Researcher: The surface this antibody Fv covers lies on CadC, a bacterial transcriptional regulator of cadmium resistance, where an arginine-bearing loop runs between a strand and a hydrophobic stretch of helix.

The target sequence is MPISEYELVMKAVGDGTRARILKLLENGELCVSDIRKVLFLGQSTVSQHLSLLRKAGLVDIRRQGRRSVYSLTACRSNRYAAPMLALLLGWLGDDSRVRADRRRLARLAKAGGSAPARPTDG

The starting Fv is VH: EVQLVESGGGLVQPGGSLRLSCAASGFTLSSYYMHWVRQAPGKGLEWVASINSNDGSTSYADSVKGRFTISADTSKNTAYLQMNSLRAEDTAVYYCARGLGTTPSSSKEYIGFLYWGQGTLVTVSS VL: DIQMTQSPSSLSASVGDRVTITCRASQSILFYLAWYQQKPGKAPKLLIYSASKLQSGVPSRFSGSRSGTDFTLTISSLQPEDFATYYCQQDLSGELVTFGQGTKVEIK

Structure prediction before any mutation:
């Protein structure tokens, strides 16, 4: 049902916090712990946002030991997800909150808190 | 073992019709986008058409819209390209290729066109 | 439509040279790009997917990278078997696919 897939994607990206999560994931996969540190949110709040993003087909999950790590989707379970993620790459880069999030993520990487950027971000 | 085998190519006059087949084995056709890609002699690759037989959606290059029809028969695990109103510029080797997976199990990661057939030659000449 | 502009159209290099081929997308495609190698009389062979990931069985001298809408295939030390034509491909939608024009790599 194309209209249902459209609705899931649009509702998921229409939230400012979920948009910030997607912009963070452009630099590679992250676990819930890193995302909550960058956004100053509780674990349950971040998990709820990630669940909505996953239901919309915007993010993928994999296990890394005891941790779940999230990445921008490599699958096509929702036909509108990849095009939306590509548009977002060109958007919000000049937003002050997005820039602050990226700086905090970079600080965590220096302290050994997050993985390096994904190879595909090159 | 994943295999794609094209057939149905040949010599045809301008304005004629031809139907190409892409027989797939080693995977379920509806779990992947299927594509036709052509290559004119001495030229580069040109994408022609795609089908998602899971939901029936199709897409076509502008150069073939209205003349070519991609289809699939999931019971035979075979994709087809019906080519009508053929022109000299349609002369090419036609490949079928397996694209992006359409289900969670078939699309864990985008991997491009990993599997191609060996191609079938279509010559459009008077 | 998303256009893929590939350059150069051809190049000559010696065994051992570092070879660089580029593609530019006309709009953002994130990492949904692949590189293929094609030898005369054969179907294309996938080398790189997701812009920078090496397909299984492909030698490590091949690598891919992305900077915005600019994508690069690099062969760090050209070998005789690398004489071929190379294509980039965007597959952002999974439905509408575009190939670059191709780059023929010739050994001097």

How do they meet?

Modeller: Every structure and outcome here is computed, and none is confirmed by experiment. H: and L: mark the binder's heavy and light chains, target residues have no prefix, and numbering is sequential along each chain.

The light chain covers L72 on the strand and A82, P83, L85, A86 and L89 on the helix. Both chains meet the loop around R76, and H:D55 and L:E95 form salt bridges with R79.

Researcher: What happens with L:S52T in CDR-L2 and L:D91Y in CDR-L3?

Modeller: The variant is predicted to bind far more weakly, so the start remains the working design. L:S52 hydrogen-bonds to the T120 backbone, and the L:D91 backbone to R76. The variant has no reliable placement, so its contacts are unknown. A bulky tyrosine may crowd the loop, but either swap could be responsible.

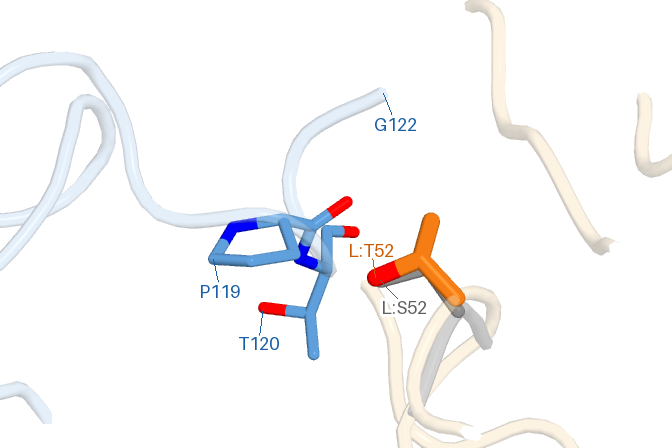
L:S52T overlaid on the earlier pose near P119, T120 and G122, with the old side chain gray, the new one orange and target residues blue. In every panel, a dashed line is a polar contact in that particular model; the text counts only contacts that most of the models share.

Researcher: And H:Y110D in CDR-H3 with L:L92K?

Modeller: Predicted binding is much weaker, and both are dropped. H:Y110 shares a backbone hydrogen bond with A74, while L:L92 bonds to R76 through its backbone and rests against A82, P83 and A86. No dependable pose emerges, though lysine's charge seems ill suited to that nonpolar patch.

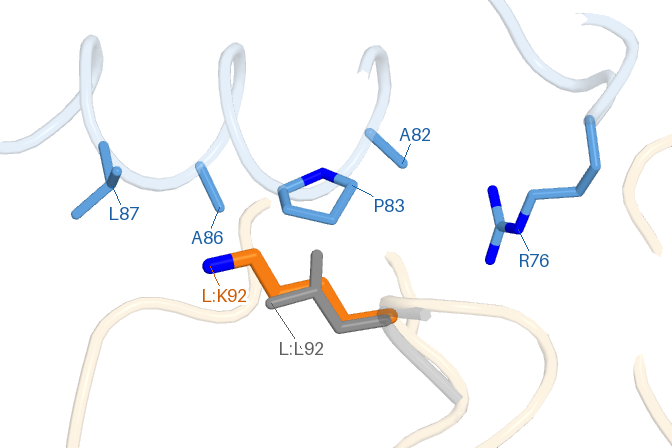
L:L92K overlaid on the earlier pose beside R76, A82, P83 and A86.

Researcher: What about H:S107I with L:S52V?

Modeller: This pair is also predicted to bind far more weakly, leaving the working design unchanged. H:S107 sits against C75, where isoleucine may not fit, and valine lacks the hydroxyl that L:S52 offers T120. Both explanations are inferences, since the new complex is uncertain.

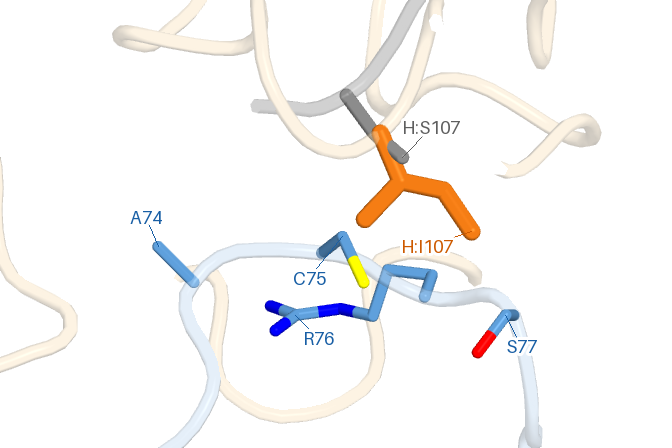
H:S107I overlaid on the earlier pose near A74, C75, R76 and S77.

Researcher: How do H:G101S and H:S105P, both in CDR-H3, fare?

Modeller: With these the Fv is predicted to bind more tightly, and both enter the working design. The contacts do not explain it: H:G101 only grazes R76, and neither H:S105 nor either new residue touches the target consistently. Removing glycine and adding proline both restrict a backbone, so they may steady CDR-H3.

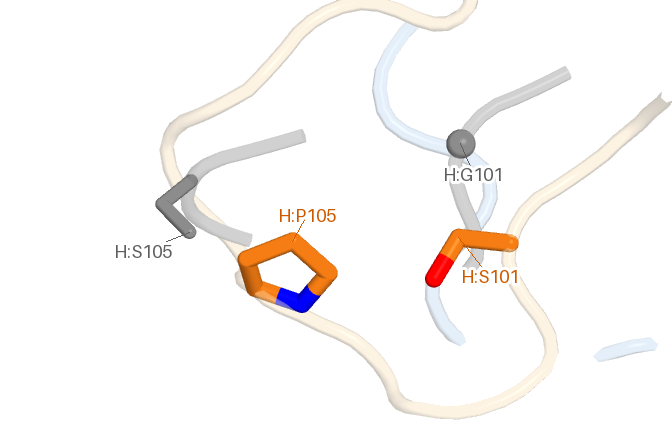
The swaps H:G101S and H:S105P, with no target residue near enough to draw.

Researcher: What comes of H:L100I with L:I29E in CDR-L1?

Modeller: Much weaker binding is predicted, so neither stays. H:L100 lies against R76, and L:I29 just brushes A86. The variant cannot be placed with confidence. Glutamate might disturb CDR-L1 by replacing a hydrophobic side chain, or isoleucine's earlier branching might fit R76 poorly.

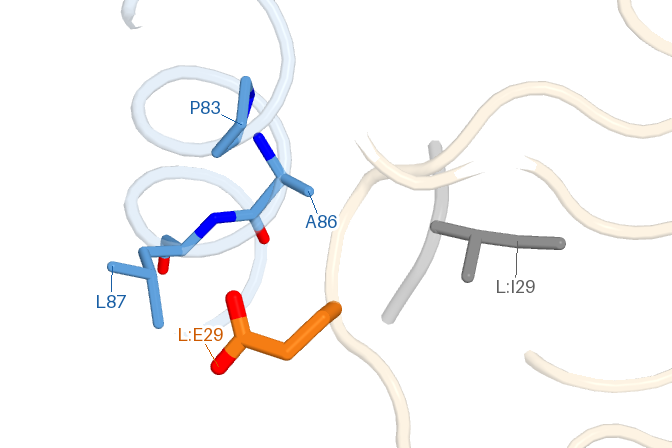
L:I29E overlaid on the earlier pose near P83, A86 and L87.

Researcher: And L:K53N in CDR-L2 with L:D91S?

Modeller: This variant is predicted to bind more tightly and becomes the working design. L:N53 gives up lysine's faint contact with A74, while L:S91 keeps the backbone bond to R76. The pose shifts: H:Y33 now lies against R76, H:S101 forms a backbone-to-backbone bond with it, and H:I111 meets A74, while the bond between H:Y110 and A74 is lost. The gain may come from this resettling of the heavy chain, though neither swap can be credited alone.

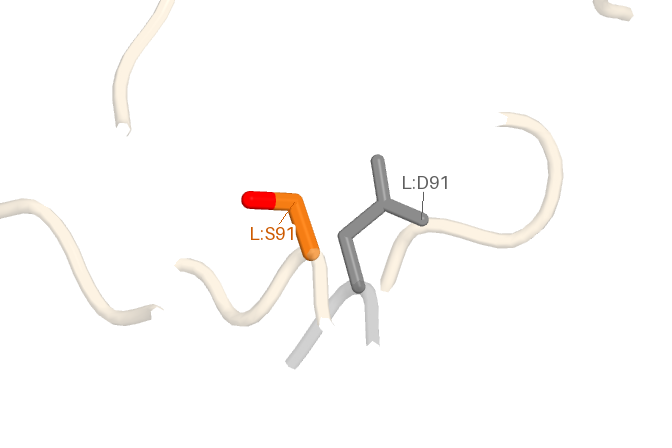
The swap L:D91S, with no target residue near enough to draw.

Researcher: What does L:S91D do alongside L:S93F?

Modeller: The result is predicted to bind far more weakly and is set aside. L:D91 keeps the backbone bond and adds a salt bridge to R76. L:F93 trades serine's slight touch on R76 for packing against P83, and L:S52 gains a hydrogen bond to R118. These added contacts leave the loss unexplained.

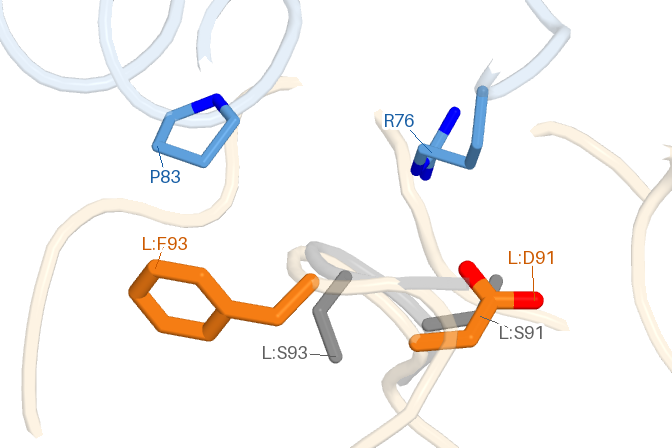
L:S91D and L:S93F with R76 and P83.

Researcher: How about H:L100F with L:L30G?

Modeller: It is predicted to bind more weakly, so both leucines stay. H:F100 still lies against R76. However, L:L30 covers L72, L85, A86 and L89, whereas glycine only skims the last two, and L:S28 also loses its packing on A86. Uncovering that hydrophobic patch is the likelier cause, though phenylalanine may contribute.

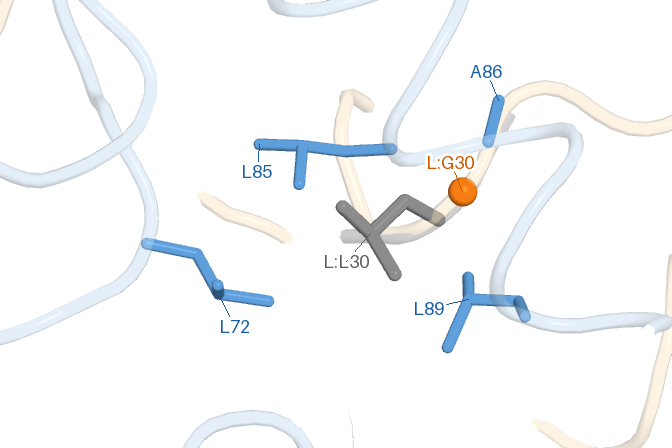
L:L30G with L72, L85, A86 and L89.

Researcher: And H:D55K in CDR-H2 with L:L30R?

Modeller: Predicted binding falls sharply, and the working design stands. There is no trustworthy pose, but chemistry suggests two problems. Lysine puts a like charge where H:D55 pairs with R79, and arginine brings a charge to the leucine-rich patch under L:L30.

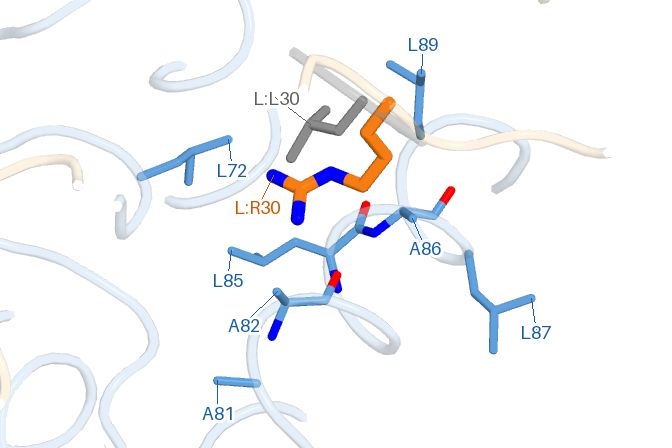
L:L30R overlaid on the earlier pose near L72, L85, A86 and L89.

Researcher: What follows from H:S101G with H:P104V?

Modeller: The Fv is predicted to bind much more weakly, so neither is kept. Glycine preserves the backbone bond with R76, but valine scarcely reaches S77, against which H:P104 packs. Both swaps also free the backbone, which fits the idea that a stiffer CDR-H3 helps.

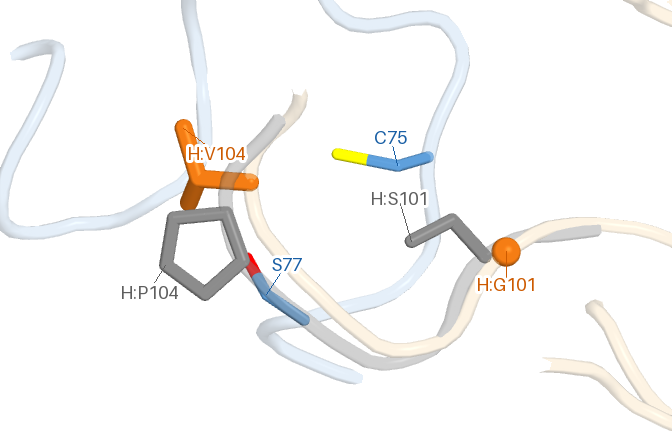
H:S101G and H:P104V with C75 and S77.

Researcher: What about H:I111W with L:L30M?

Modeller: Far weaker binding is expected, and both are discarded. H:I111 sits against A74, and L:L30 spans strand and helix. The replacements are hydrophobic too, yet no convincing pose results. Shape may matter, since tryptophan is much larger and methionine is unbranched and flexible.

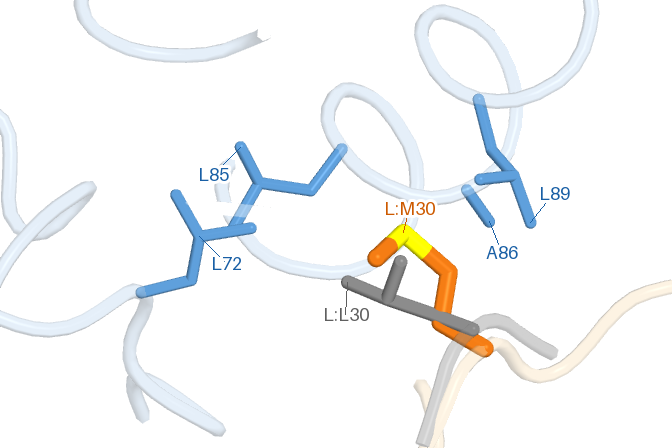
L:L30M with L72, L85, A86 and L89.

Researcher: And H:I111S with L:I29V?

Modeller: This one is predicted to bind more weakly, so the isoleucines remain. Serine loses the packing on A74, valine loses the marginal contact with A86, and neighbouring L:L30 comes away from L72. The smaller side chains seem to loosen the nonpolar fit on both chains.

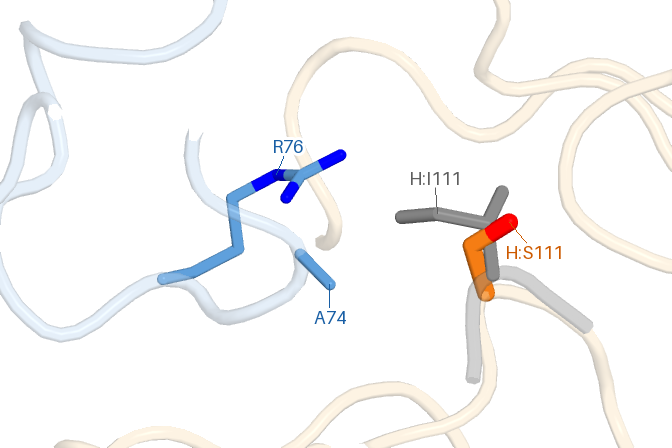
H:I111S with A74 and R76.

Researcher: How does H:Y33E in CDR-H1 do with L:Y32F?

Modeller: The variant is predicted to bind far more weakly and is not carried forward. H:E33 still lies against R76 and adds a salt bridge to it. L:F32 keeps A82 but loses tyrosine's hydrogen bond to the T73 backbone and its packing on R76. The missing hydroxyl may be costly, as may the loss of the H:Y33 ring.

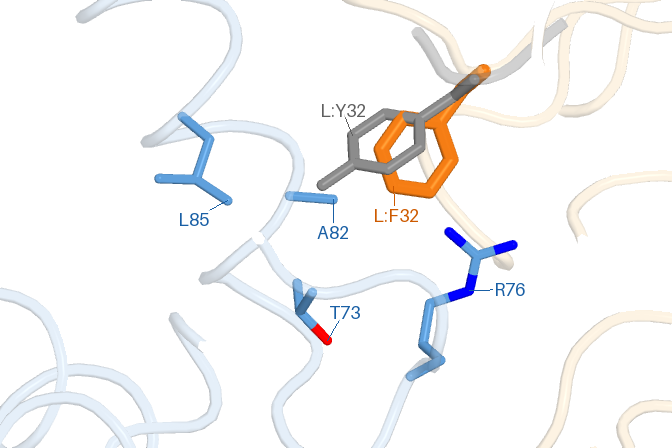
L:Y32F with T73, R76, A82 and L85.

Researcher: And L:Y32T with L:L92I?

Modeller: Binding is predicted to be much weaker, and neither is adopted. L:Y32 and L:L92 each link the target's loop to its helix, touching both R76 and A82. The new contacts cannot be read reliably, but threonine is probably too short to reach T73, and isoleucine may sit less well against the helix.

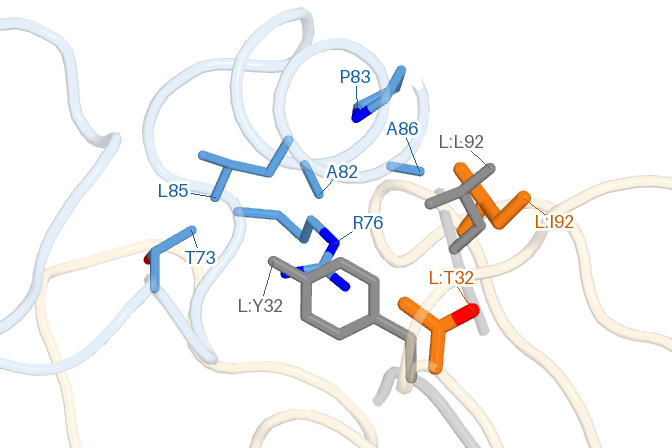
L:L92I and L:Y32T overlaid on the earlier pose near T73, R76, A82, P83 and A86.

Researcher: Which design comes out best overall?

Modeller: The working design carrying H:G101S, H:S105P, L:K53N and L:D91S. It is predicted to bind far more tightly than the start, with moderate confidence in its modelled interface.

Its sequence is VH: EVQLVESGGGLVQPGGSLRLSCAASGFTLSSYYMHWVRQAPGKGLEWVASINSNDGSTSYADSVKGRFTISADTSKNTAYLQMNSLRAEDTAVYYCARGLSTTPPSSKEYIGFLYWGQGTLVTVSS VL: DIQMTQSPSSLSASVGDRVTITCRASQSILFYLAWYQQKPGKAPKLLIYSASNLQSGVPSRFSGSRSGTDFTLTISSLQPEDFATYYCQQSLSGELVTFGQGTKVEIK

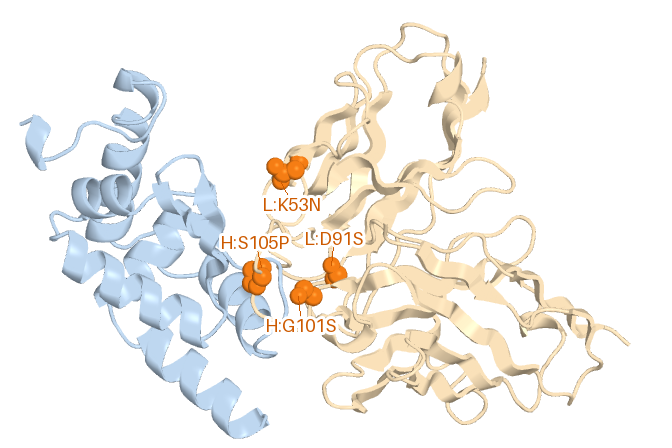
The final complex, with the target pale blue, the binder pale orange and side chains that differ from the start as orange spheres.

Researcher: What does this target want from a binder?

Modeller: The predictions favor close-fitting hydrophobic cover for the strand and helix: leucines at L:30 and L:92, with L:F31 against L72 and L:S28 bonding to the A86 backbone. Tyrosine suits L:32, where its hydroxyl reaches T73.

On the loop, they favor enclosing R76 with H:Y33, H:L100 and L:Y32, plus backbone bonds from H:S101, L:S91 and L:L92. Acidic H:D55 pairs with R79, and a medium-sized hydrophobe, H:I111, covers A74. Prolines suit CDR-H3, with H:P104 on S77 and, in the final pose, H:P105 on D60 and C75.

Because the swaps come in pairs, these individual preferences are inferences. The predictions argue against putting charge on the hydrophobic patch, shrinking or reshaping the side chains that cover it, and loosening CDR-H3. Nor is a salt bridge to R76 enough, since both variants that add one are predicted to bind far more weakly.